# Supplementary Note: Sequence changes in a nanobody against immunity protein 8

## Starting design and its placement

The target was immunity protein 8 from Eubacteriales, and the binder was a 125-residue nanobody. All structures and binding effects described here were predicted in silico; none was measured. Residues are numbered sequentially along each chain, not by an antibody scheme.

Target sequence: MEDIFYLSTKKINVKDINKIAEKVNVKSTFIPKTLDVLEIEYCDGITASWFNMSLCEFQEPEDEKFLNDNKIEAVFCISHHPRNLKIIMPHIKNVLKEYGGWIGNDNEKFQPWFNLENIESFEYQI

Starting binder sequence: QVQLVESGGGSVQAGGSLRLSCAASGTTSSIEIMGWFRQAPGKEREGVAALQIAKDRSYYADSVKGRFTVSLDNAKNTVYLQMNSLKPEDTALYYCAADNDDSLSFLLGGGIDYWGQGTQVTVSA

The two are predicted to dock like this:
């Protein structure tokens, strides 16, 4: 399993991400009561989880400055199997289309970043 | 292999605090995530908190955010769960867990490599 991040300037939650999953006709979704996470089966055996990250948990000075400077209001950690990302990508693209923002990596300042205009550069690396 | 040994469980009144410890021994250099699960009688085991070791990043279940803190002493290979403002609904058997894969999917409980024996936490009204 690997983690990537979705960052948005809009206040969105797991239900908002789930509405977009419905538009791309995923096989099933589940929101447990105990974790702030959306669990998705995109197709047979292809799953991912979108963890809603509390912004106050990013206490490293450079991360906090980055979030504030870019007016980030939501961060999701997407846990997925690396080989499945191409199947997940239609959902990701539709989330970017609806709510803006970008996909980042689990690095300092979430670099490198990809938005809807250049997300194909991210897909090519997979 | 890795062995996990929990300690620090016990009984407290609501509003009280406890600190759980989990000492890891064996081939611990491969561990990338450690965390805590709990299981109340008649309920499914649930993820409580996780710490991604190399990233020094933590994640918490909604019901414990702001009250519980996970931390690591690297020198001792020991993870802690500081539990403050305890409530009767926190009563459960608490398990330490560890995995070689640091994805947050760890909190979903599937495919975890190492488990402790559990330590009981009882919170009375």
């Amino acid at each position: 399993m690997e983690d990537i991040f979705y960052l948005s300037t809009k206040k969105i939650n797991v239900k908002d991400i789930n509405k977009i999953a419905e538009k791309v006709n995923v096989k099933s979704t589940f929101i447990p009561k105990t974790l702030d996470v959306l669990e998705i089966e995109y197709c047979d055996g292809i799953t991912a989880s979108w963890f809603n990250m509390s912004l106050c948990e990013f206490q490293e000075p450079e991360d906090e400055k980055f979030l504030n400077d870019n007016k980030i209001e939501a961060v999701f950690c997407i846990s997925h199997h690396p080989r499945n990302l191409k199947i997940i990508m239609p959902h990701i693209k539709n989330v970017l289309k609806e709510y803006g923002g970008w996909i980042g990596n689990d690095n300092e300042k979430f670099q490198p970043w990809f938005n809807l205009e250049n997300i194909e550069s991210f897909e090519y690396q997979i | 292999q890795v062995q996990l040994v929990e300690s620090g469980g016990g009984s407290v009144q609501a509003g009280g605090s406890l600190r759980l410890s989990c000492a890891a021994s064996g081939t611990t250099s491969s561990i990338e995530i450690m965390g805590w699960f709990r299981q109340a009688p008649g309920k499914e085991r649930e993820g409580v908190a996780a710490l991604q070791i190399a990233k020094d990043r933590s994640y918490y279940a909604d019901s414990v955010k702001g009250r519980f803190t996970v931390s690591l002493d690297n020198a001792k290979n020991t993870v802690y769960l500081q539990m403050n403002s305890l409530k009767p609904e926190d009563t459960a058997l608490y398990y330490c867990a560890a995995d070689n894969d640091d994805s947050l999917s760890f909190l979903l409980g599937g495919g975890i490599d190492y488990w402790g024996q559990g330590t009981q936490v009882t919170v009375s009204a």

The starting nanobody was modelled with CDR2, CDR3 and some framework residues against the target. In CDR2, binder K55 and R57 formed salt bridges with target D106, while Y59 packed on F51 and M53 and its side chain hydrogen-bonded to the backbone of D36. In CDR3, L104 packed on F51, M53 and C77, L108 packed on E39 and F51, and S103 and S105 lay against M1. S103 also hydrogen-bonded to D3 and S79. From the framework, E46 contacted T34 and Y60 contacted E57. This design was the first reference.

## Y59L and D101W

The mutant carrying Y59L in CDR2 and D101W in CDR3 was predicted to be strongly deleterious, and the reference was kept. Y59 had packed on target F51 and M53 and bonded to the backbone of D36; D101 had bonded to the backbone of M1. The mutant could not be placed reliably, so its new contacts are unknown. Leucine has neither the ring nor the hydroxyl of tyrosine, which may have contributed.

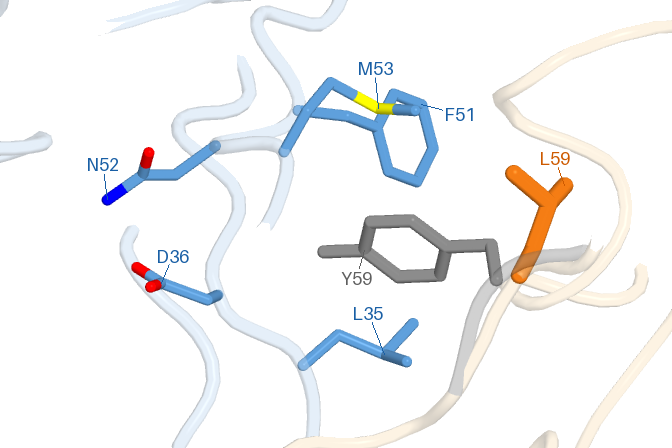
Y59L (old side chain gray, new one orange) laid onto the earlier pose, with target residues L35, D36, F51, N52 and M53 in blue. In every panel, a dashed line is a polar contact in that particular model; the text counts only contacts that most of the models share.

## S29D and S103H

Together, S29D in CDR1 and S103H in CDR3 were predicted to be deleterious, leaving the reference unchanged. Position 29 had no steady target contact before or after. H103 still packed on target M1 but lost the hydrogen bonds of S103 to D3 and S79, and D101 lost its bond to M1. New contacts from K65, L104 and S105 did not offset this. The bulkier histidine probably suited this polar spot less well than serine.

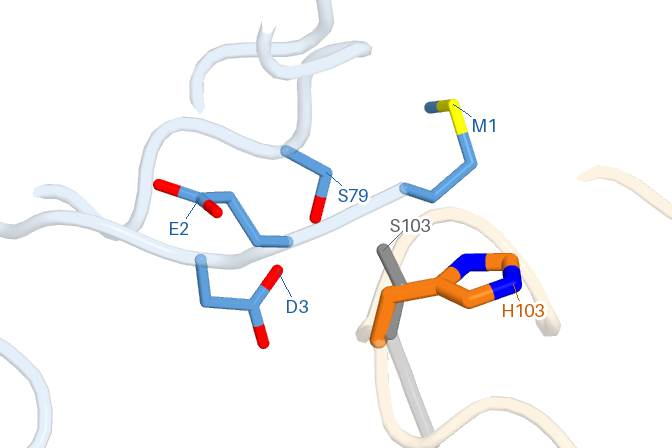
S103H beside target residues M1, E2, D3 and S79.

## S103H and S105R

This mutant combined two CDR3 mutations, S103H and S105R, and was predicted to be strongly deleterious; neither was carried forward. H103 contacted target M1 and E2, again without the bonds to D3 and S79. R105 gained a salt bridge with E39 and a hydrogen bond to S49, where S105 had only packed on M1. These gains do not explain the poor result, although fitting a long side chain at 105 may have carried a cost.

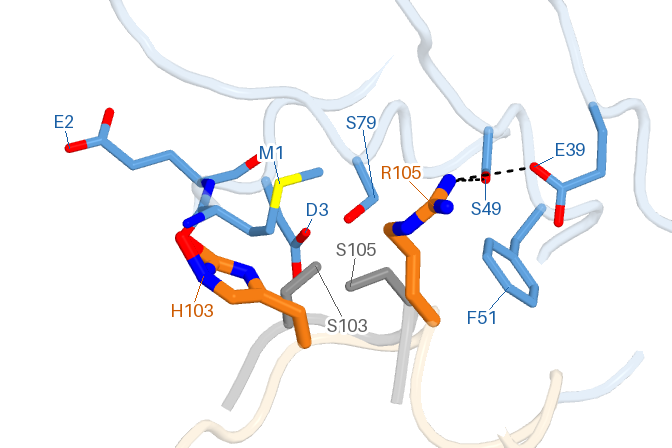
S103H and S105R beside target residues M1, E2, D3, E39, S49, F51 and S79.

## Y59W and L104S

Y59W in CDR2 and L104S in CDR3 gave a mutant predicted to be strongly deleterious, so the reference stood. Both original side chains had packed on target F51 and M53, and L104 also on C77. No dependable placement emerged for the mutant. Serine is small and polar, so a loss of hydrophobic packing at 104 is a plausible cause, but the effect of tryptophan at 59 cannot be separated from it.

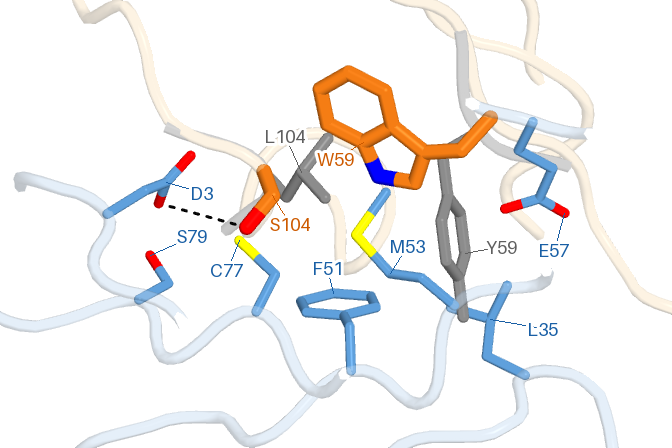
Y59W and L104S with target residues D3, L35, F51, M53, E57, C77 and S79.

## D102R and L108W

With D102R and L108W, both in CDR3, the mutant was predicted to be strongly deleterious and was not adopted. D102 had made only slight contact with target D3, whereas R102 formed a salt bridge with D106. W108 packed on L35, V37 and F51 instead of E39 and F51. The binder also shifted on the target, and Y59 lost its contacts with D36 and F51. The larger tryptophan may have forced this shift, though D102R could have contributed.

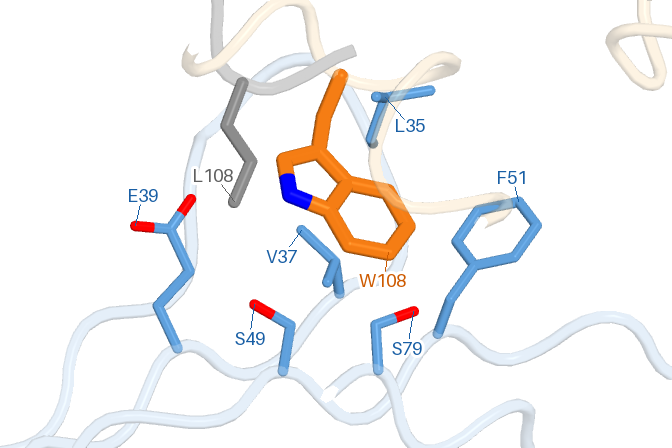
L108W with target residues L35, V37, E39, S49, F51 and S79.

## Q52K and Y59H

The CDR2 pair Q52K and Y59H was predicted to be beneficial, and both mutations entered the reference. Q52 had made little contact with the target; K52 formed salt bridges with D3 and D106. H59 gave up the bond to D36 and the packing on F51, but packed on M53 and E57 and hydrogen-bonded to E57. A positive charge facing two acidic residues is the likeliest source of the gain, although the two mutations were not tested apart.

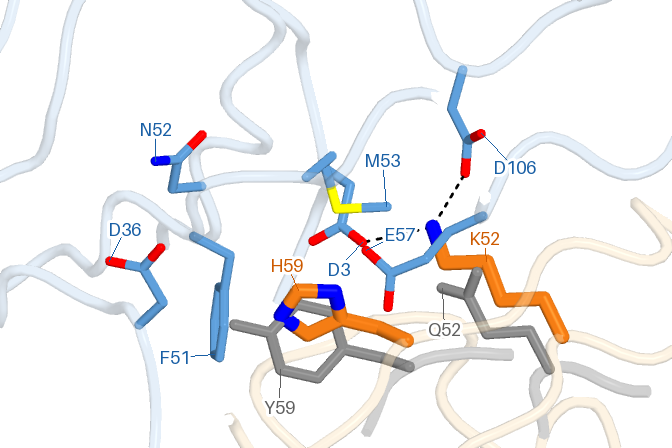
Q52K and Y59H with target residues D3, D36, F51, N52, M53, E57 and D106.

## K55H and L107V

K55H in CDR2, paired with L107V in CDR3, was predicted to be strongly deleterious, and the reference was retained. K55 had packed on target D106 and formed a salt bridge with it, whereas L107 had only light contact with L35 and F51. The mutant's pose was too uncertain to read. Histidine is a weaker base than lysine, so a poorer match to D106 may be involved.

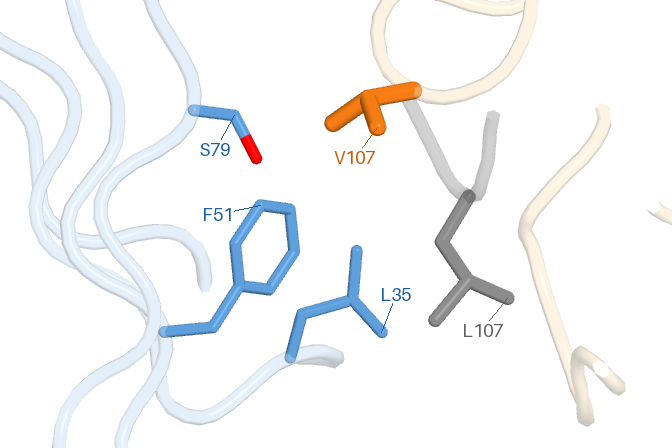
L107V laid onto the earlier pose, with target residues L35, F51 and S79.

## S103D and L107D

Two aspartates in CDR3, S103D and L107D, made a mutant predicted to be strongly deleterious, and neither was kept. S103 had bonded to target D3 and S79 and packed on M1, while L107 lay lightly against L35 and F51. The model gave no trustworthy arrangement for the mutant. Negative charge near acidic D3, and beside hydrophobic L35 and F51, would be expected to be unfavorable.

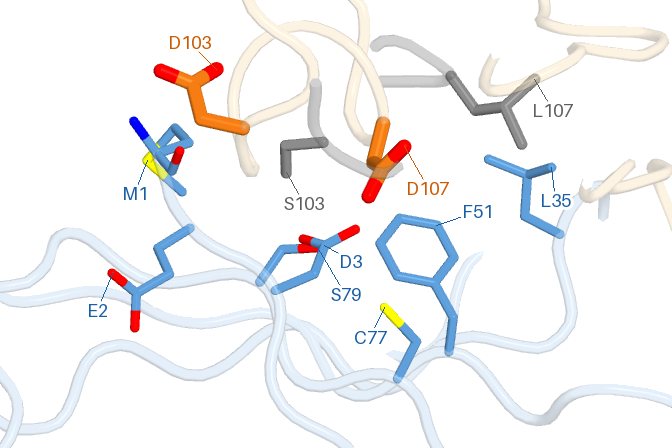
S103D and L107D laid onto the earlier pose, with target residues M1, E2, D3, L35, F51, C77 and S79.

## K52A and D101M

The mutant with K52A in CDR2 and D101M in CDR3 was predicted to be strongly deleterious, and K52 and D101 were retained. A52 had no steady contact, so the salt bridges of K52 with target D3 and D106 were gone. M101 likewise lost the slight contact D101 had made with M1. Loss of the lysine's charge is the more probable cause, given how little D101 was touching.

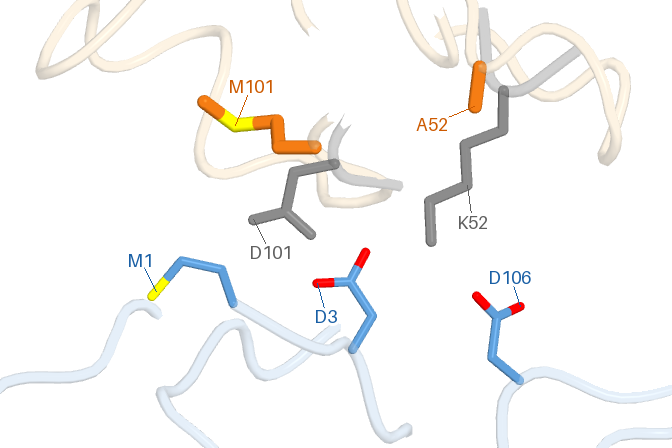
K52A and D101M with target residues M1, D3 and D106.

## D56G and S105G

D56G in CDR2 and S105G in CDR3 were predicted to be beneficial together, and both joined Q52K and Y59H in the reference. D56 had placed a negative charge close to target E60; G56 removed it. At 105, packing on M1 was replaced by a hydrogen bond from the backbone of G105 to S79. H59 also gained packing on F51, while R57 lost its contact with F5. Relief of like-charge repulsion may explain part of the gain, but the mutations' shares are unresolved.

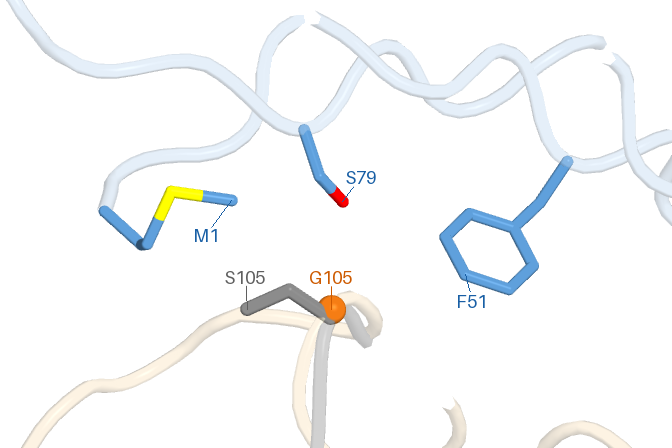
S105G with target residues M1, F51 and S79.

## H59F and L107M

Changing H59 to phenylalanine and L107 to methionine (H59F, L107M) was predicted to be beneficial, and the reference took up both. F59 lost the hydrogen bond to target E57 but packed on D36, F51, M53 and E57. M107 packed on F51 as well as L35, where L107 had reached only L35. The gain is consistent with broader nonpolar contact around F51, with no way to divide it between the two positions.

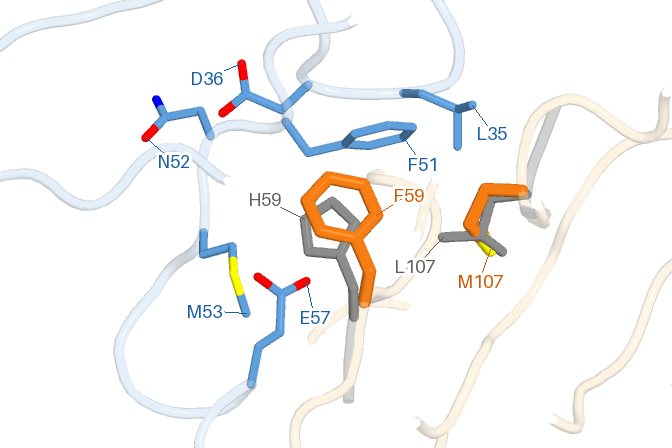
H59F and L107M with target residues L35, D36, F51, N52, M53 and E57.

## K52N and L108R

K52N in CDR2 and L108R in CDR3 yielded a mutant predicted to be strongly deleterious, and the reference did not change. K52 had formed salt bridges with target D3 and D106, and L108 had packed on E39 and F51. No new contacts could be assigned with confidence. Asparagine is uncharged and cannot replace those salt bridges; the exchange of a hydrophobic residue for arginine at 108 may also have hurt.

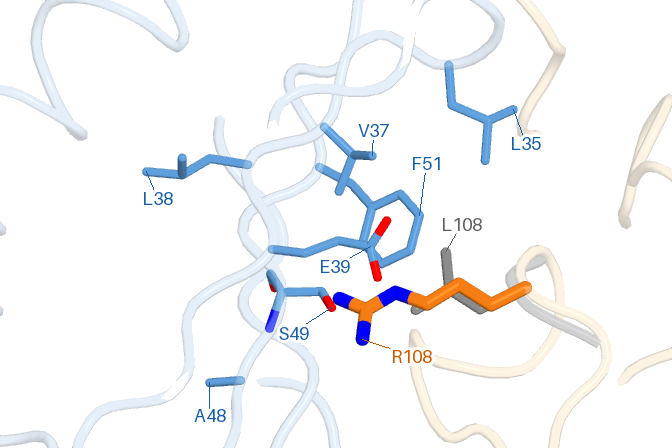
L108R laid onto the earlier pose, with target residues L35, V37, L38, E39, A48, S49 and F51.

## R57M and F59R

For the CDR2 pair R57M and F59R, the mutant was predicted to be strongly deleterious, so R57 and F59 stayed. R57 had formed salt bridges with target D63 and D106, bonded to the backbone of N107 and packed on F58 and F110. M57 kept only hydrophobic contacts, with F5, M53 and F58. R59 gained a salt bridge with E57 and several hydrogen bonds, which evidently did not compensate. Loss of positive charge at 57 is a reasonable explanation.

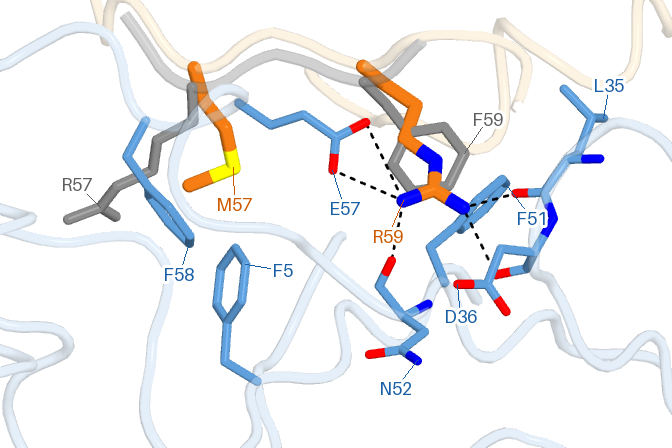
R57M and F59R with target residues F5, L35, D36, F51, N52, E57 and F58.

## G56D and F59Y

G56D and F59Y, which restored the starting residues at two CDR2 positions, were predicted to be strongly deleterious in combination, and the reference was preserved. D56 lost the backbone hydrogen bond of G56 to target Q59. Y59 regained its bond to the backbone of D36 but no longer packed on D36 or E57. R57 and S58 each lost a hydrogen bond too. The added negative charge in an acidic neighborhood may have contributed.

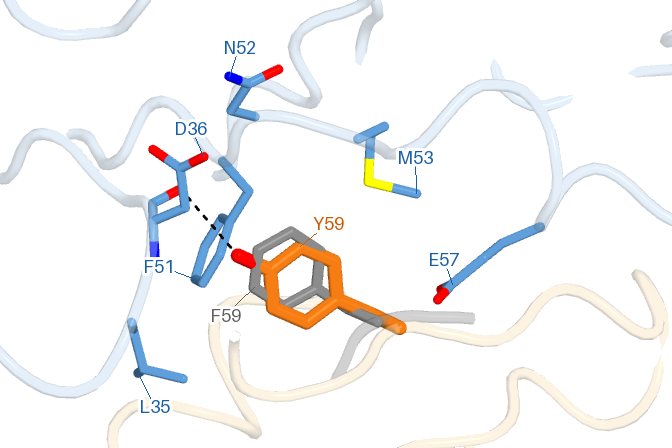
F59Y with target residues L35, D36, F51, N52, M53 and E57.

## F59L and G105P

F59L in CDR2 with G105P in CDR3 was predicted to be strongly deleterious, and neither mutation was accepted. L59 kept only marginal contact with target M53 and E57, whereas F59 had packed on D36, F51, M53 and E57. P105 packed on F51 and S79 but lost the backbone bond to S79. Losing the aromatic ring at 59 fits the reduced contact, though proline may share the blame.

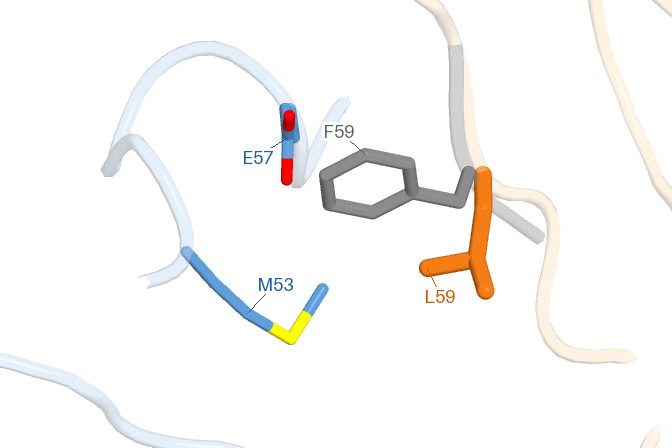
F59L, with the old binder laid onto the new pose, and target residues M53 and E57.

## Final design

The last reference was the best design overall, predicted to be strongly beneficial relative to the start. It carried Q52K, D56G, Y59F, S105G and L107M.

Final binder sequence: QVQLVESGGGSVQAGGSLRLSCAASGTTSSIEIMGWFRQAPGKEREGVAALKIAKGRSFYADSVKGRFTVSLDNAKNTVYLQMNSLKPEDTALYYCAADNDDSLGFMLGGGIDYWGQGTQVTVSA

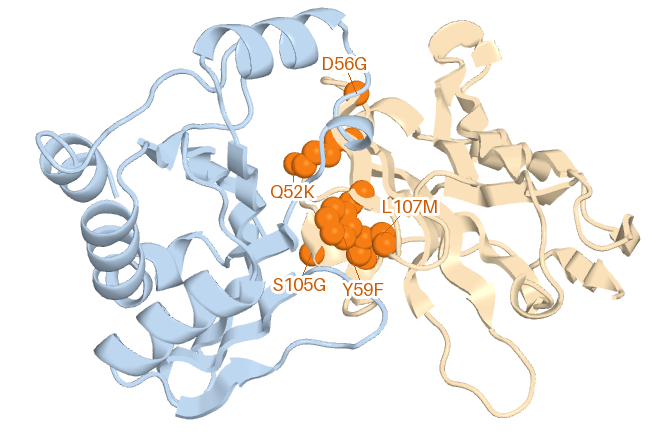
The whole final complex, target pale blue and binder pale orange, with side chains that differ from the start as orange spheres.

## What this target favors in a binder

The predictions favor positive charge in CDR2 facing the target's acidic D3, D63 and D106: lysine at 52 and 55, and arginine at 57. Neutral replacements at 52 and 57 fared badly, as did histidine at 55, always alongside a second mutation. Glycine suited 56, near E60, where aspartate is best avoided.

Position 59 favored an aromatic side chain over F51 and M53. Phenylalanine appeared in the best design, while leucine, arginine and tryptophan all occurred in poor mutants. In CDR3, the predictions favor leucine at 104 and 108 and methionine at 107, against the hydrophobic surface around F51. Polar or charged replacements there, and tryptophan at 108, are best avoided. Serine suited 103, beside D3 and S79, better than histidine or aspartate, and glycine suited 105 better than arginine or proline. Because mutations were tested in pairs, each of these preferences remains provisional, and new contacts alone did not guarantee a better prediction.